# Redesigning a minibinder against a bacterial deaminase

A phenylalanine stood on a helix of the target, beside a strand whose backbone was open to pairing, with lysines and glutamates scattered around it. That target was a bacterial CMP/dCMP-type deaminase domain-containing protein, and its partner was a 64-residue minibinder. Every structure and binding effect described here was inferred by computation rather than observed.

Target sequence: MNKQTKENLIRRAMDEAEKGIKKSNSPFGAILTDKKGSIVEVAHNTSKTDCDPTAHAEINLLRKAGKKYKTRVLEEYCLFSNAESCSMCMSAAIKAGITFFYFGAPSEKSMDPYVTVFDLAKKSKRKLHIETGILKKECMEQIKRGRNKLLK

Starting binder: SLSFVFDFKGDILKIKLEDDDEEDDSPEAQAERRRFFFEKAREAGFDGSDEEIEAEYNRAFANQ

This is the structural model for those sequences.
Amino acid sequence: MNKQTKENLIRRAMDEAEKGIKKSNSPFGAILTDKKGSIVEVAHNTSKTDCDPTAHAEINLLRKAGKKYKTRVLEEYCLFSNAESCSMCMSAAIKAGITFFYFGAPSEKSMDPYVTVFDLAKKSKRKLHIETGILKKECMEQIKRGRNKLLK
Amino acid sequence: SLSFVFDFKGDILKIKLEDDDEEDDSPEAQAERRRFFFEKAREAGFDGSDEEIEAEYNRAFANQ
Repeated sequence: MNKQTKENLIRRAMDEAEKGIKKSNSPFGAILTDKKGSIVEVAHNTSKTDCDPTAHAEINLLRKAGKKYKTRVLEEYCLFSNAESCSMCMSAAIKAGITFFYFGAPSEKSMDPYVTVFDLAKKSKRKLHIETGILKKECMEQIKRGRNKLLK
Repeated sequence: SLSFVFDFKGDILKIKLEDDDEEDDSPEAQAERRRFFFEKAREAGFDGSDEEIEAEYNRAFANQ
């Protein structure tokens, strides 16, 4: 998958994040693609609007894809997000069989629990591919803006 | 951006510095790229000395 395609897909994850930001949800979006980069599903955080602390972008994405394709196994798909996933979401994606991960912003040090995608990769029994820092500055700025809106 | 490949035991197989099309070769951009590499290599479990990480960074940069 070439650089321009990866950047475009991170921008699509940012577009999803923006939809959640407009509804005062946390500033995170996620895209699921095939190995060629064709989008098969999109999602954003809905934890505030759904009153569900587990309704992260990646969790919503995995649930939507599972329902759409009538499967609990999402092997051979790629996950894109504007931020490195929290431990809940990364564990869920690995359990679903995803092995290709593409992220924008690095994990914030204030994340609780502080368990990064790399911490989980070291403990996975799958061969994992993780790319991080795609459009890093733009993703970090979007997340900072989205979090500032939540504090109002 | 940086890419990592982990094997079935969770060990790092590969670290790659992905292409940067911005053509920004300023000292500030180079320093940030290096800092980010060191930070993420440490997070991914690269247990070497700073000298060993520097060697890996130089190898990854040379192959870009």

The binder's first strand paired with the target's backbone at Leu128, Ile130 and Thr132. Binder residues Phe4, Phe6, Lys40, Glu43 and Ala44 gathered around that phenylalanine, the target's Phe118. Each mutant was compared with the baseline, the leading design at the time, and edited positions always belong to the binder.

## 1. Positions 3, 4 and 36

Ser3 to Leu, Phe4 to His and Phe36 to Asp gave a far poorer predicted binder, with no reliable placement. Ser3 had touched the target's Glu131, Phe4 its Phe118, and Phe36 its Pro106, Thr132, Gly133 and Lys136. Making both rings' positions polar may have been costly, but the edits could not be separated.

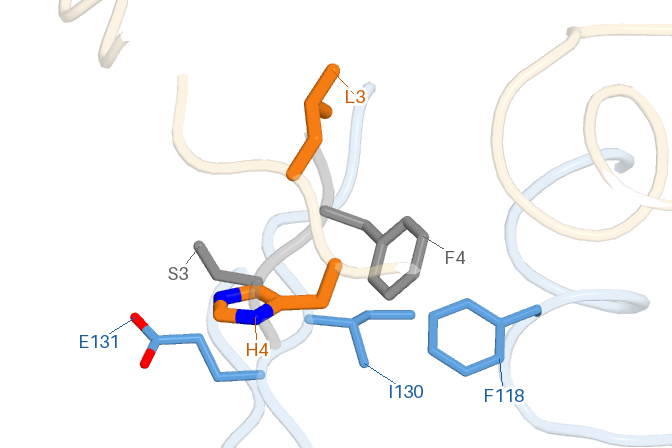
Phe4 to His and Ser3 to Leu near Phe118, Ile130 and Glu131, with old side chains gray, new ones orange and target residues blue. Only one of the repeated predictions is pictured each time, with dashes for its possible hydrogen bonds; the text goes by what most predictions agree on, which may be fewer bonds.

## 2. Positions 32, 40 and 43

Glu32 to Asn, Lys40 to Asn and Glu43 to Gln were strongly disfavored by the calculation. Glu32 had formed a salt bridge with the target's Lys136, and Lys40 with its Glu84. Neutral amides cannot supply those charge pairs, which may explain why no convincing complex emerged.

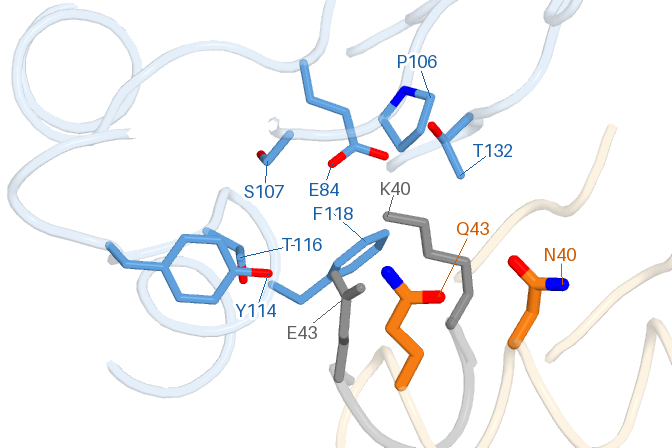
Glu43 to Gln and Lys40 to Asn near the target's Glu84, Phe118 and Thr132.

## 3. Positions 2, 18 and 21

With Leu2 to Val, Glu18 to Gln and Asp21 to Ser, the mutant was predicted to bind more tightly and became the baseline. Val2 kept the backbone bond to the target's Thr132. Gln18 still touched the target's Glu131, now without a competing negative charge. That relief may have helped offset the lost salt bridges to the target's Lys6 and Lys3, and Glu43's lost backbone bond to its Lys122.

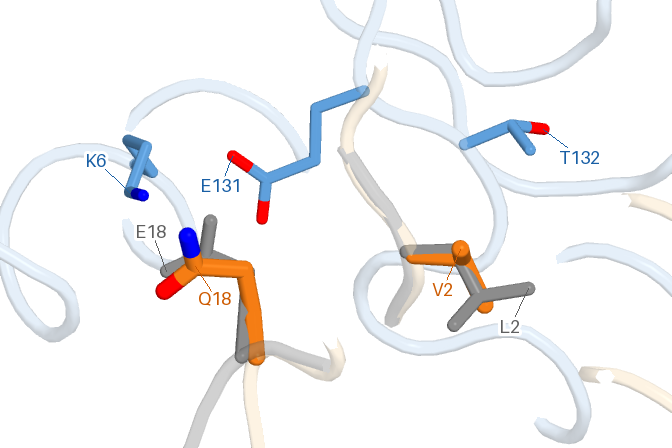
Glu18 to Gln and Leu2 to Val beside the target's Lys6, Glu131 and Thr132.

## 4. Positions 36 and 43

Phe36 to Tyr and Glu43 to Trp were predicted to weaken binding greatly, leaving the pose uncertain. Tyrosine added a hydroxyl to a ring that had nestled against the target's Pro106 and Gly133, while tryptophan added bulk by its Thr116 and Phe118. Either might have crowded the interface.

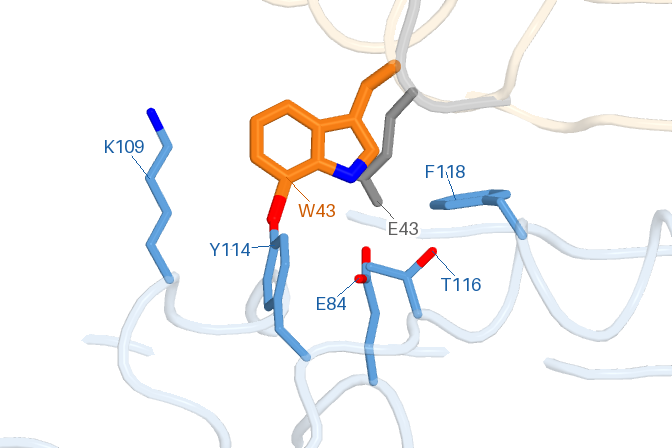
Glu43 to Trp near the target's Tyr114, Thr116 and Phe118.

## 5. Positions 7, 13 and 22

The calculation strongly disfavored Asp7 to Ser, Leu13 to Met and Glu22 to Met, and could not place the binder reliably. Asp7 and Leu13 had only grazed the target around Lys127, and Glu22 had no consistent partner. The contacts did not explain this result.

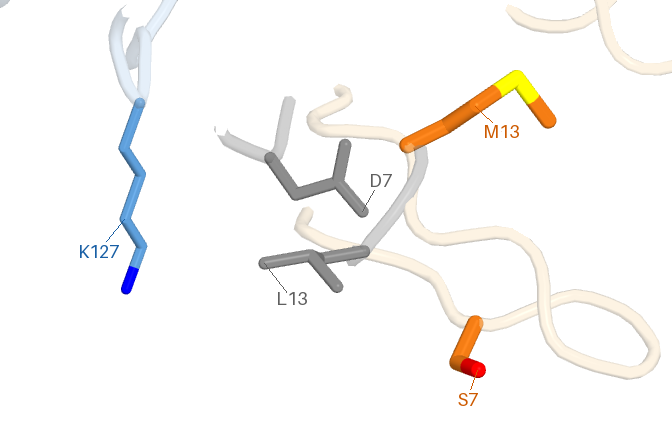
Asp7 to Ser and Leu13 to Met near the target's Lys127, with the mutant overlaid on the earlier pose.

## 6. Position 43

Glu43 to Gln alone made a better predicted binder and was carried forward. The glutamate had sat near the target's Glu84, acid against acid. Glutamine stayed against the target's Phe118 and hydrogen-bonded to its Tyr114, presumably relieving repulsion with little change in shape. In hindsight, this pointed to the asparagines as the likelier trouble in mutant 2.

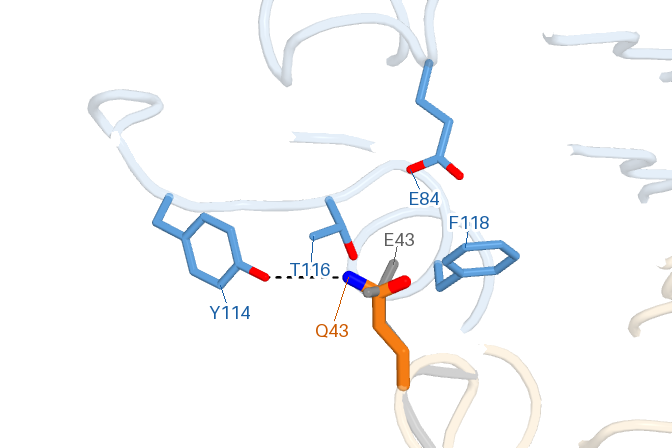
Glu43 to Gln among the target's Glu84, Tyr114, Thr116 and Phe118.

## 7. Positions 4 and 22

Phe4 to Tyr with Glu22 to Asp was predicted to be very harmful, and yielded no dependable pose. Tyrosine's hydroxyl may have fitted badly by the target's Phe118. Alternatively, the shorter aspartate may have missed the target's Leu135 and the backbone of Lys137 and Glu138, which Glu22 had reached in this baseline.

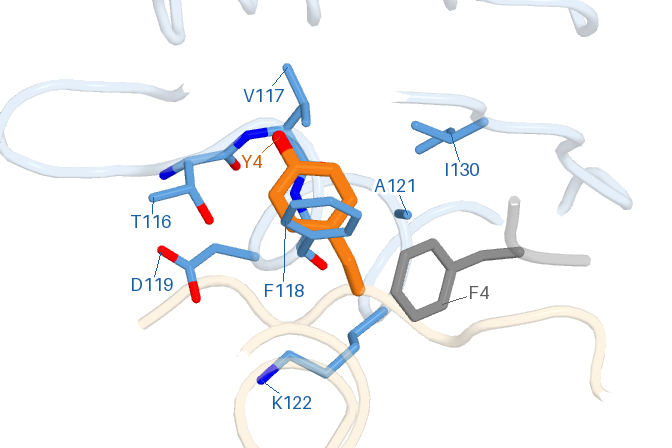
Phe4 to Tyr near the target's Phe118, Ala121 and Ile130, with the mutant overlaid on the earlier pose.

## 8. Positions 5, 6 and 8

The calculation favored Val5 to Thr, Phe6 to Ile and Phe8 to Glu, and all three joined the baseline. Thr5 touched the target's Lys127 but no longer His129. Ile6 kept Ala121 and the backbone bond to Leu128, giving up Phe118 and Ile130. Glu8 settled against the target's Lys125 and Arg126, which Phe8 had only brushed. An acid plausibly suited that basic loop, and branched threonine and isoleucine generally suit strands.

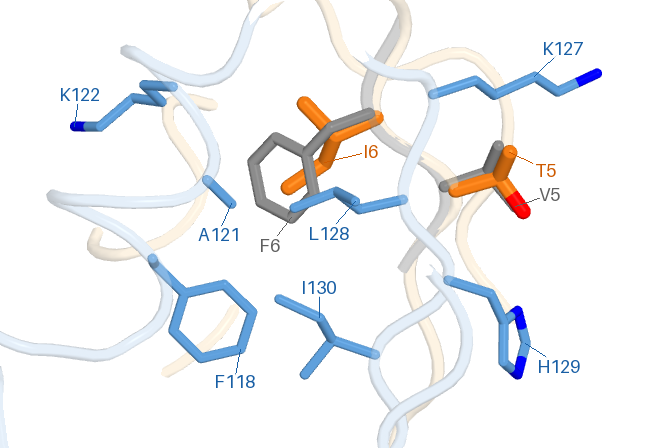
Phe6 to Ile and Val5 to Thr near the target's Ala121, Lys127 and Leu128.

## 9. Positions 4 and 21

Phe4 to His and Ser21 to Asp produced a much poorer predicted binder. His4 still met the target's Phe118 and even added a hydrogen bond to its Ile130 backbone. Asp21 lost the serine's hydrogen bonds to the target's Glu7, an unsuitable partner for another acid. Either edit could have been responsible.

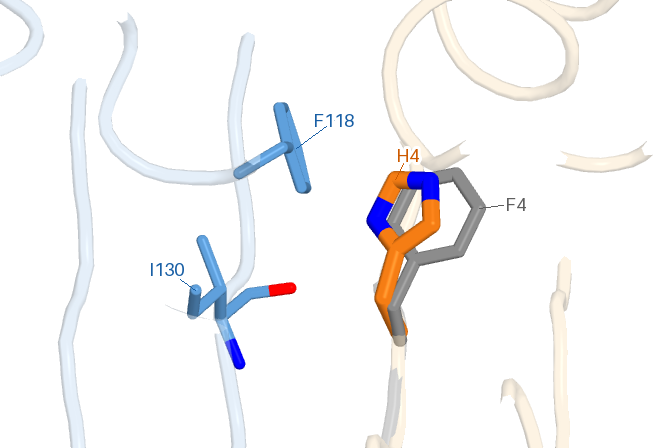
Phe4 to His beside the target's Phe118 and Ile130.

## 10. Positions 7, 8 and 22

After Asp7 to Asn, Glu8 to Tyr and Glu22 to Asp, the mutant was predicted to bind far more weakly, in no settled orientation. The first two edits removed negative charge beside the target's Lys125, Arg126 and Lys127, perhaps weakening attraction. The third retained an acid that had lain near its Glu138.

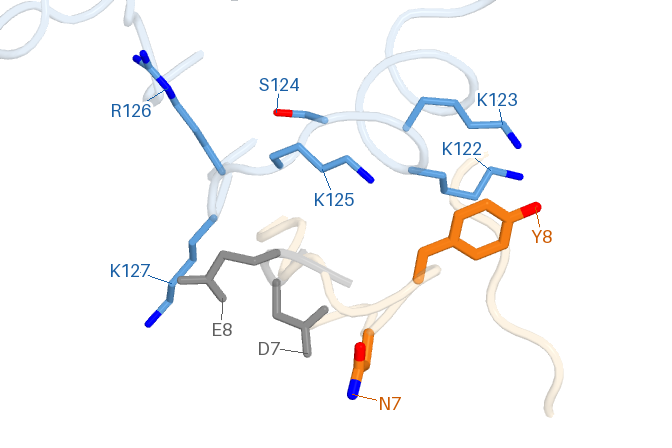
Glu8 to Tyr and Asp7 to Asn near the target's Lys125, Arg126 and Lys127, overlaid on the earlier pose.

## 11. Positions 8 and 40

Glu8 to Leu and Lys40 to His were heavily disfavored by the calculation, which found no trustworthy arrangement. Leucine offered the target's basic loop no charge. Histidine, shorter and mostly neutral, probably could not replace a lysine that lay along the target's Phe118 and Thr132 and paired with its Glu84.

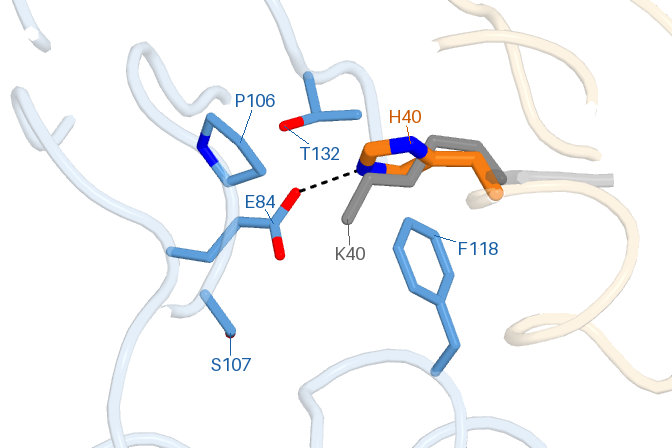
Lys40 to His near the target's Glu84, Phe118 and Thr132.

## 12. Position 4

On its own, Phe4 to His was predicted to weaken binding sharply. Histidine preserved the contact with the target's Phe118 and the backbone bond to its Ile130, although the binder's Ile6 slipped off the target's Ala121. A smaller, polar ring apparently served this greasy spot poorly, and could have accounted for mutant 9.

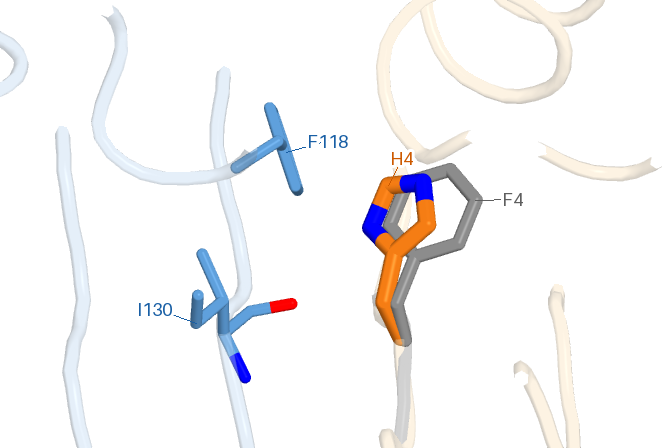
Phe4 to His with the target's Phe118 and Ile130.

## 13. Positions 20, 21 and 35

Asp20 to Glu, Ser21 to Ala and Arg35 to Ala left a poorer predicted binder. Acids at 20 and 22 no longer sat near the target's Glu7 and Glu138, and the positive charge near its Lys136 was gone. However, Ala21 lost the hydrogen bonds to Glu7, a cost that may have outweighed the relief.

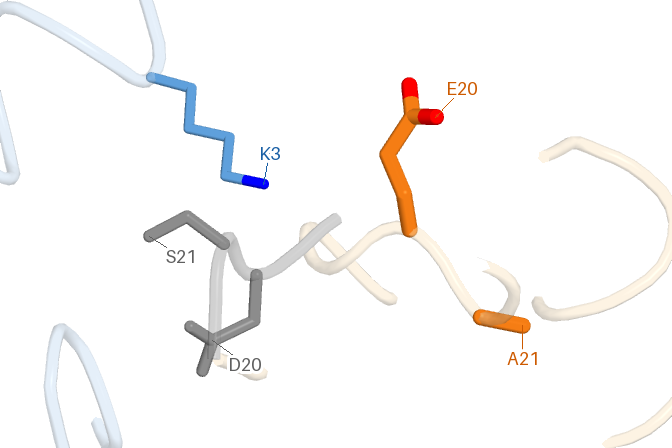
Asp20 to Glu and Ser21 to Ala near the target's Lys3, with the old binder overlaid on the new pose.

## 14. Positions 1 and 44

Ser1 to Pro and Ala44 to Val were predicted to be very harmful. Proline kept the serine's neighbors but lost its hydrogen bond to the target's Glu131. Valine still touched the target's Phe118, though it is bulkier than alanine and less comfortable in a helix. Either change might have mattered.

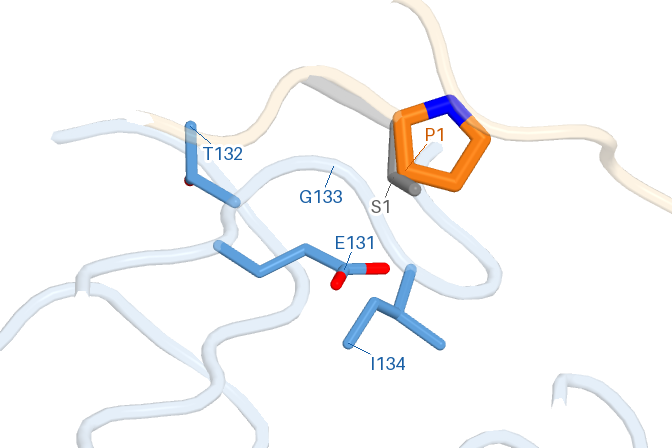
Ser1 to Pro beside the target's Glu131, Gly133 and Ile134.

## 15. Positions 13 and 44

A far poorer predicted binder, with no credible pose, followed Leu13 to Pro and Ala44 to Leu. Proline may have disrupted the binder's second strand, since it lacks a backbone amide hydrogen. Leucine, like valine before it, may have been too large against the target's Phe118.

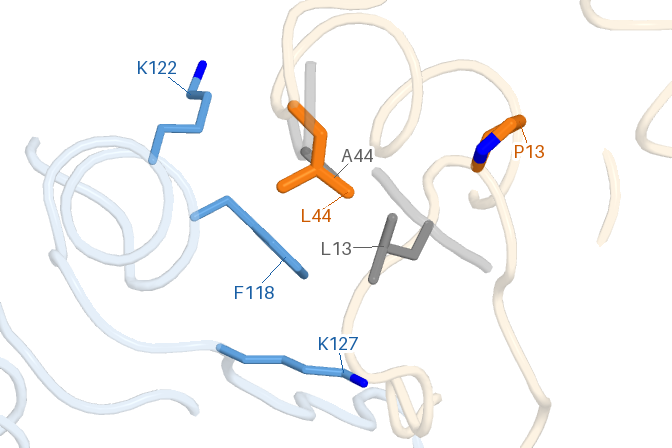
Ala44 to Leu and Leu13 to Pro near the target's Phe118, Lys122 and Lys127, overlaid on the earlier pose.

## 16. Position 6

Ile6 to Asp was predicted to weaken binding drastically, and the complex became uncertain. Isoleucine had rested against the target's Ala121 while pairing with its Leu128 backbone. Phenylalanine had also fitted here, so the likely problem was a charged, poor strand former in a nonpolar spot.

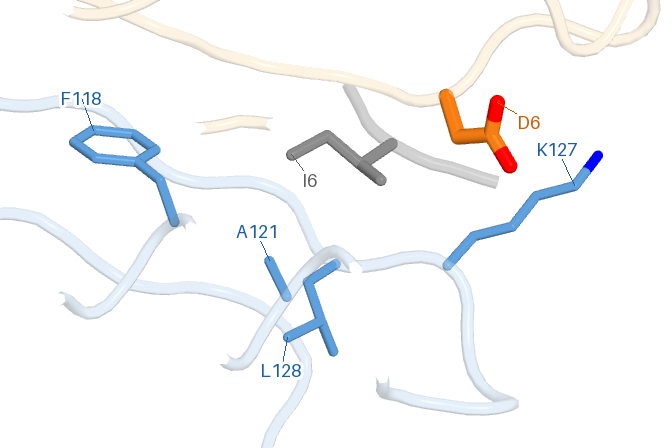
Ile6 to Asp near the target's Phe118, Ala121 and Leu128.

## 17. Positions 11 and 19

Asp11 to Arg and Asp19 to Ile were predicted to strengthen binding, and both entered the baseline. Position 11 had no lasting target contact before or after. Ile19 made a backbone hydrogen bond to the target's Lys3, which Asp19 had by then only skimmed, while Ile6 lost touch with the target's Ala121. A better-seated loop was possible, but neither edit was tested alone.

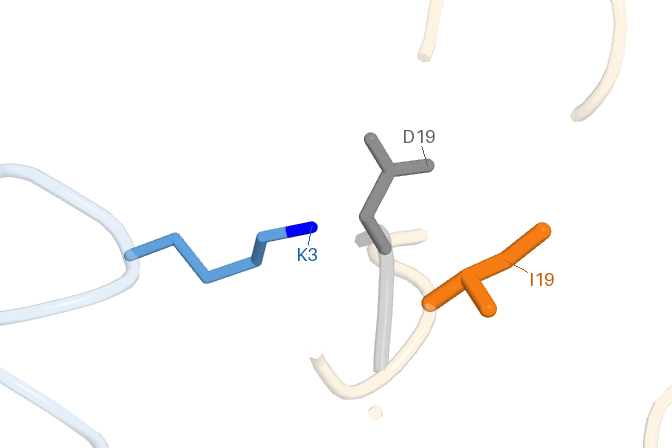
Asp19 to Ile beside the target's Lys3.

## 18. Position 4

In the updated baseline, Phe4 to His was strongly disfavored by the calculation. The contacts with the target's Phe118 and Ile130 again survived, this time with no loss elsewhere. That suggested the ring's own chemistry was the cause.

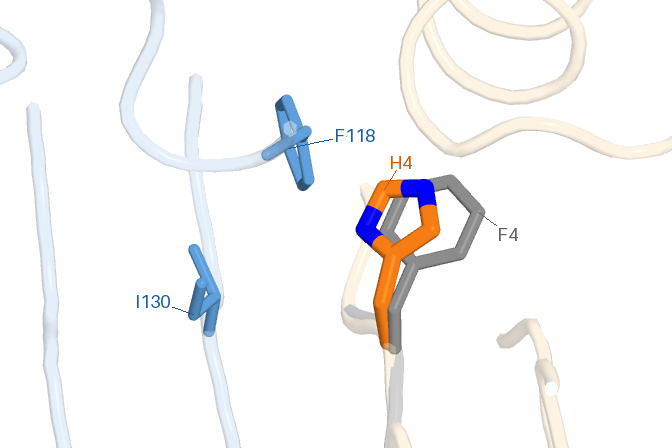
Phe4 to His next to the target's Phe118 and Ile130.

## 19. Positions 4, 11 and 20

The mutant carrying Phe4 to Leu, Arg11 to Lys and Asp20 to Ala was predicted to bind more weakly. Leu4 kept the phenylalanine's partners, and Lys11 stayed clear of the target. Ala20 shed repulsion from the target's Glu7 and Glu138 but lost its hold on Leu135. Elsewhere, Ile6, Glu8 and Ser21 gained contacts, while Gln18 and Gln43 lost hydrogen bonds. The decline was milder than with histidine, consistent with a preference for nonpolar residues at position 4.

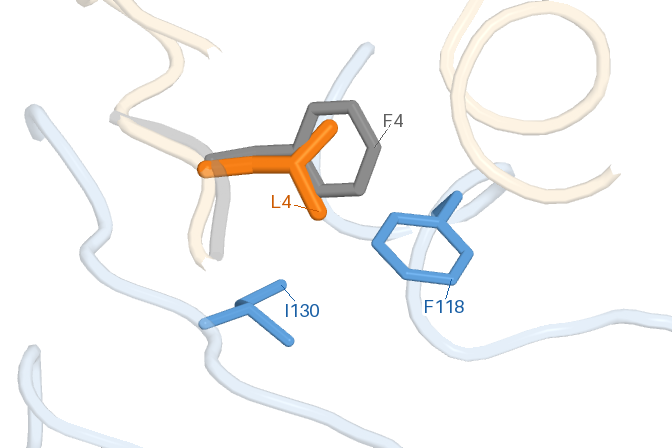
Phe4 to Leu against the target's Phe118 and Ile130.

## The final design

Mutant 17 was the best overall, combining its own edits with those of mutants 3, 6 and 8. It was a far better predicted binder than the start, with a confidently modelled interface.

Final binder: SVSFTIDEKGRILKIKLQIDSEEDDSPEAQAERRRFFFEKARQAGFDGSDEEIEAEYNRAFANQ

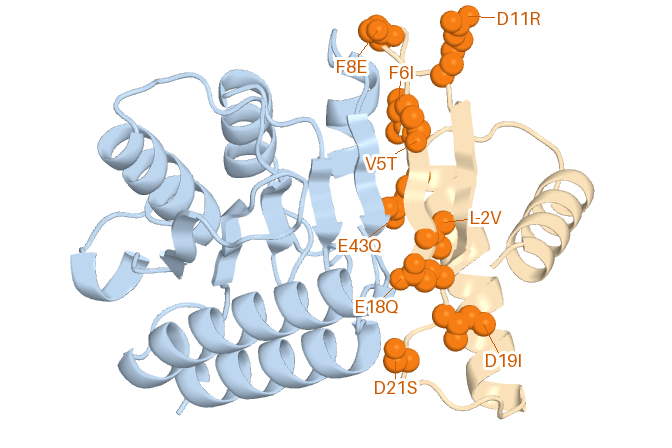
The whole final complex, with the target pale blue, the binder pale orange and side chains that differ from the start as orange spheres.

## What the target wants

The predictions favored a strand paired through binder positions 2, 4 and 6 with the target's Thr132, Ile130 and Leu128. The clearest preferences, from single edits, were phenylalanine over histidine at 4, isoleucine over aspartate at 6, and neutral glutamine over glutamate at 43, all in the region around the target's Phe118.

Combined edits gave more tentative support to other binder residues: Phe36 against the target's Pro106, a small Ala44 against Phe118, and the charges of Lys40, Glu32 and Glu8 facing Glu84, Lys136 and the basic loop, respectively. Ser1 and Ser21 offered hydrogen bonds to the target's Glu131 and Glu7.

The calculations argued against polar side chains at 4 and 6 and an acid at 43. Less certainly, they discouraged extra bulk at 43 and 44, proline in the strands, and giving up the salt bridges made by the binder's helix.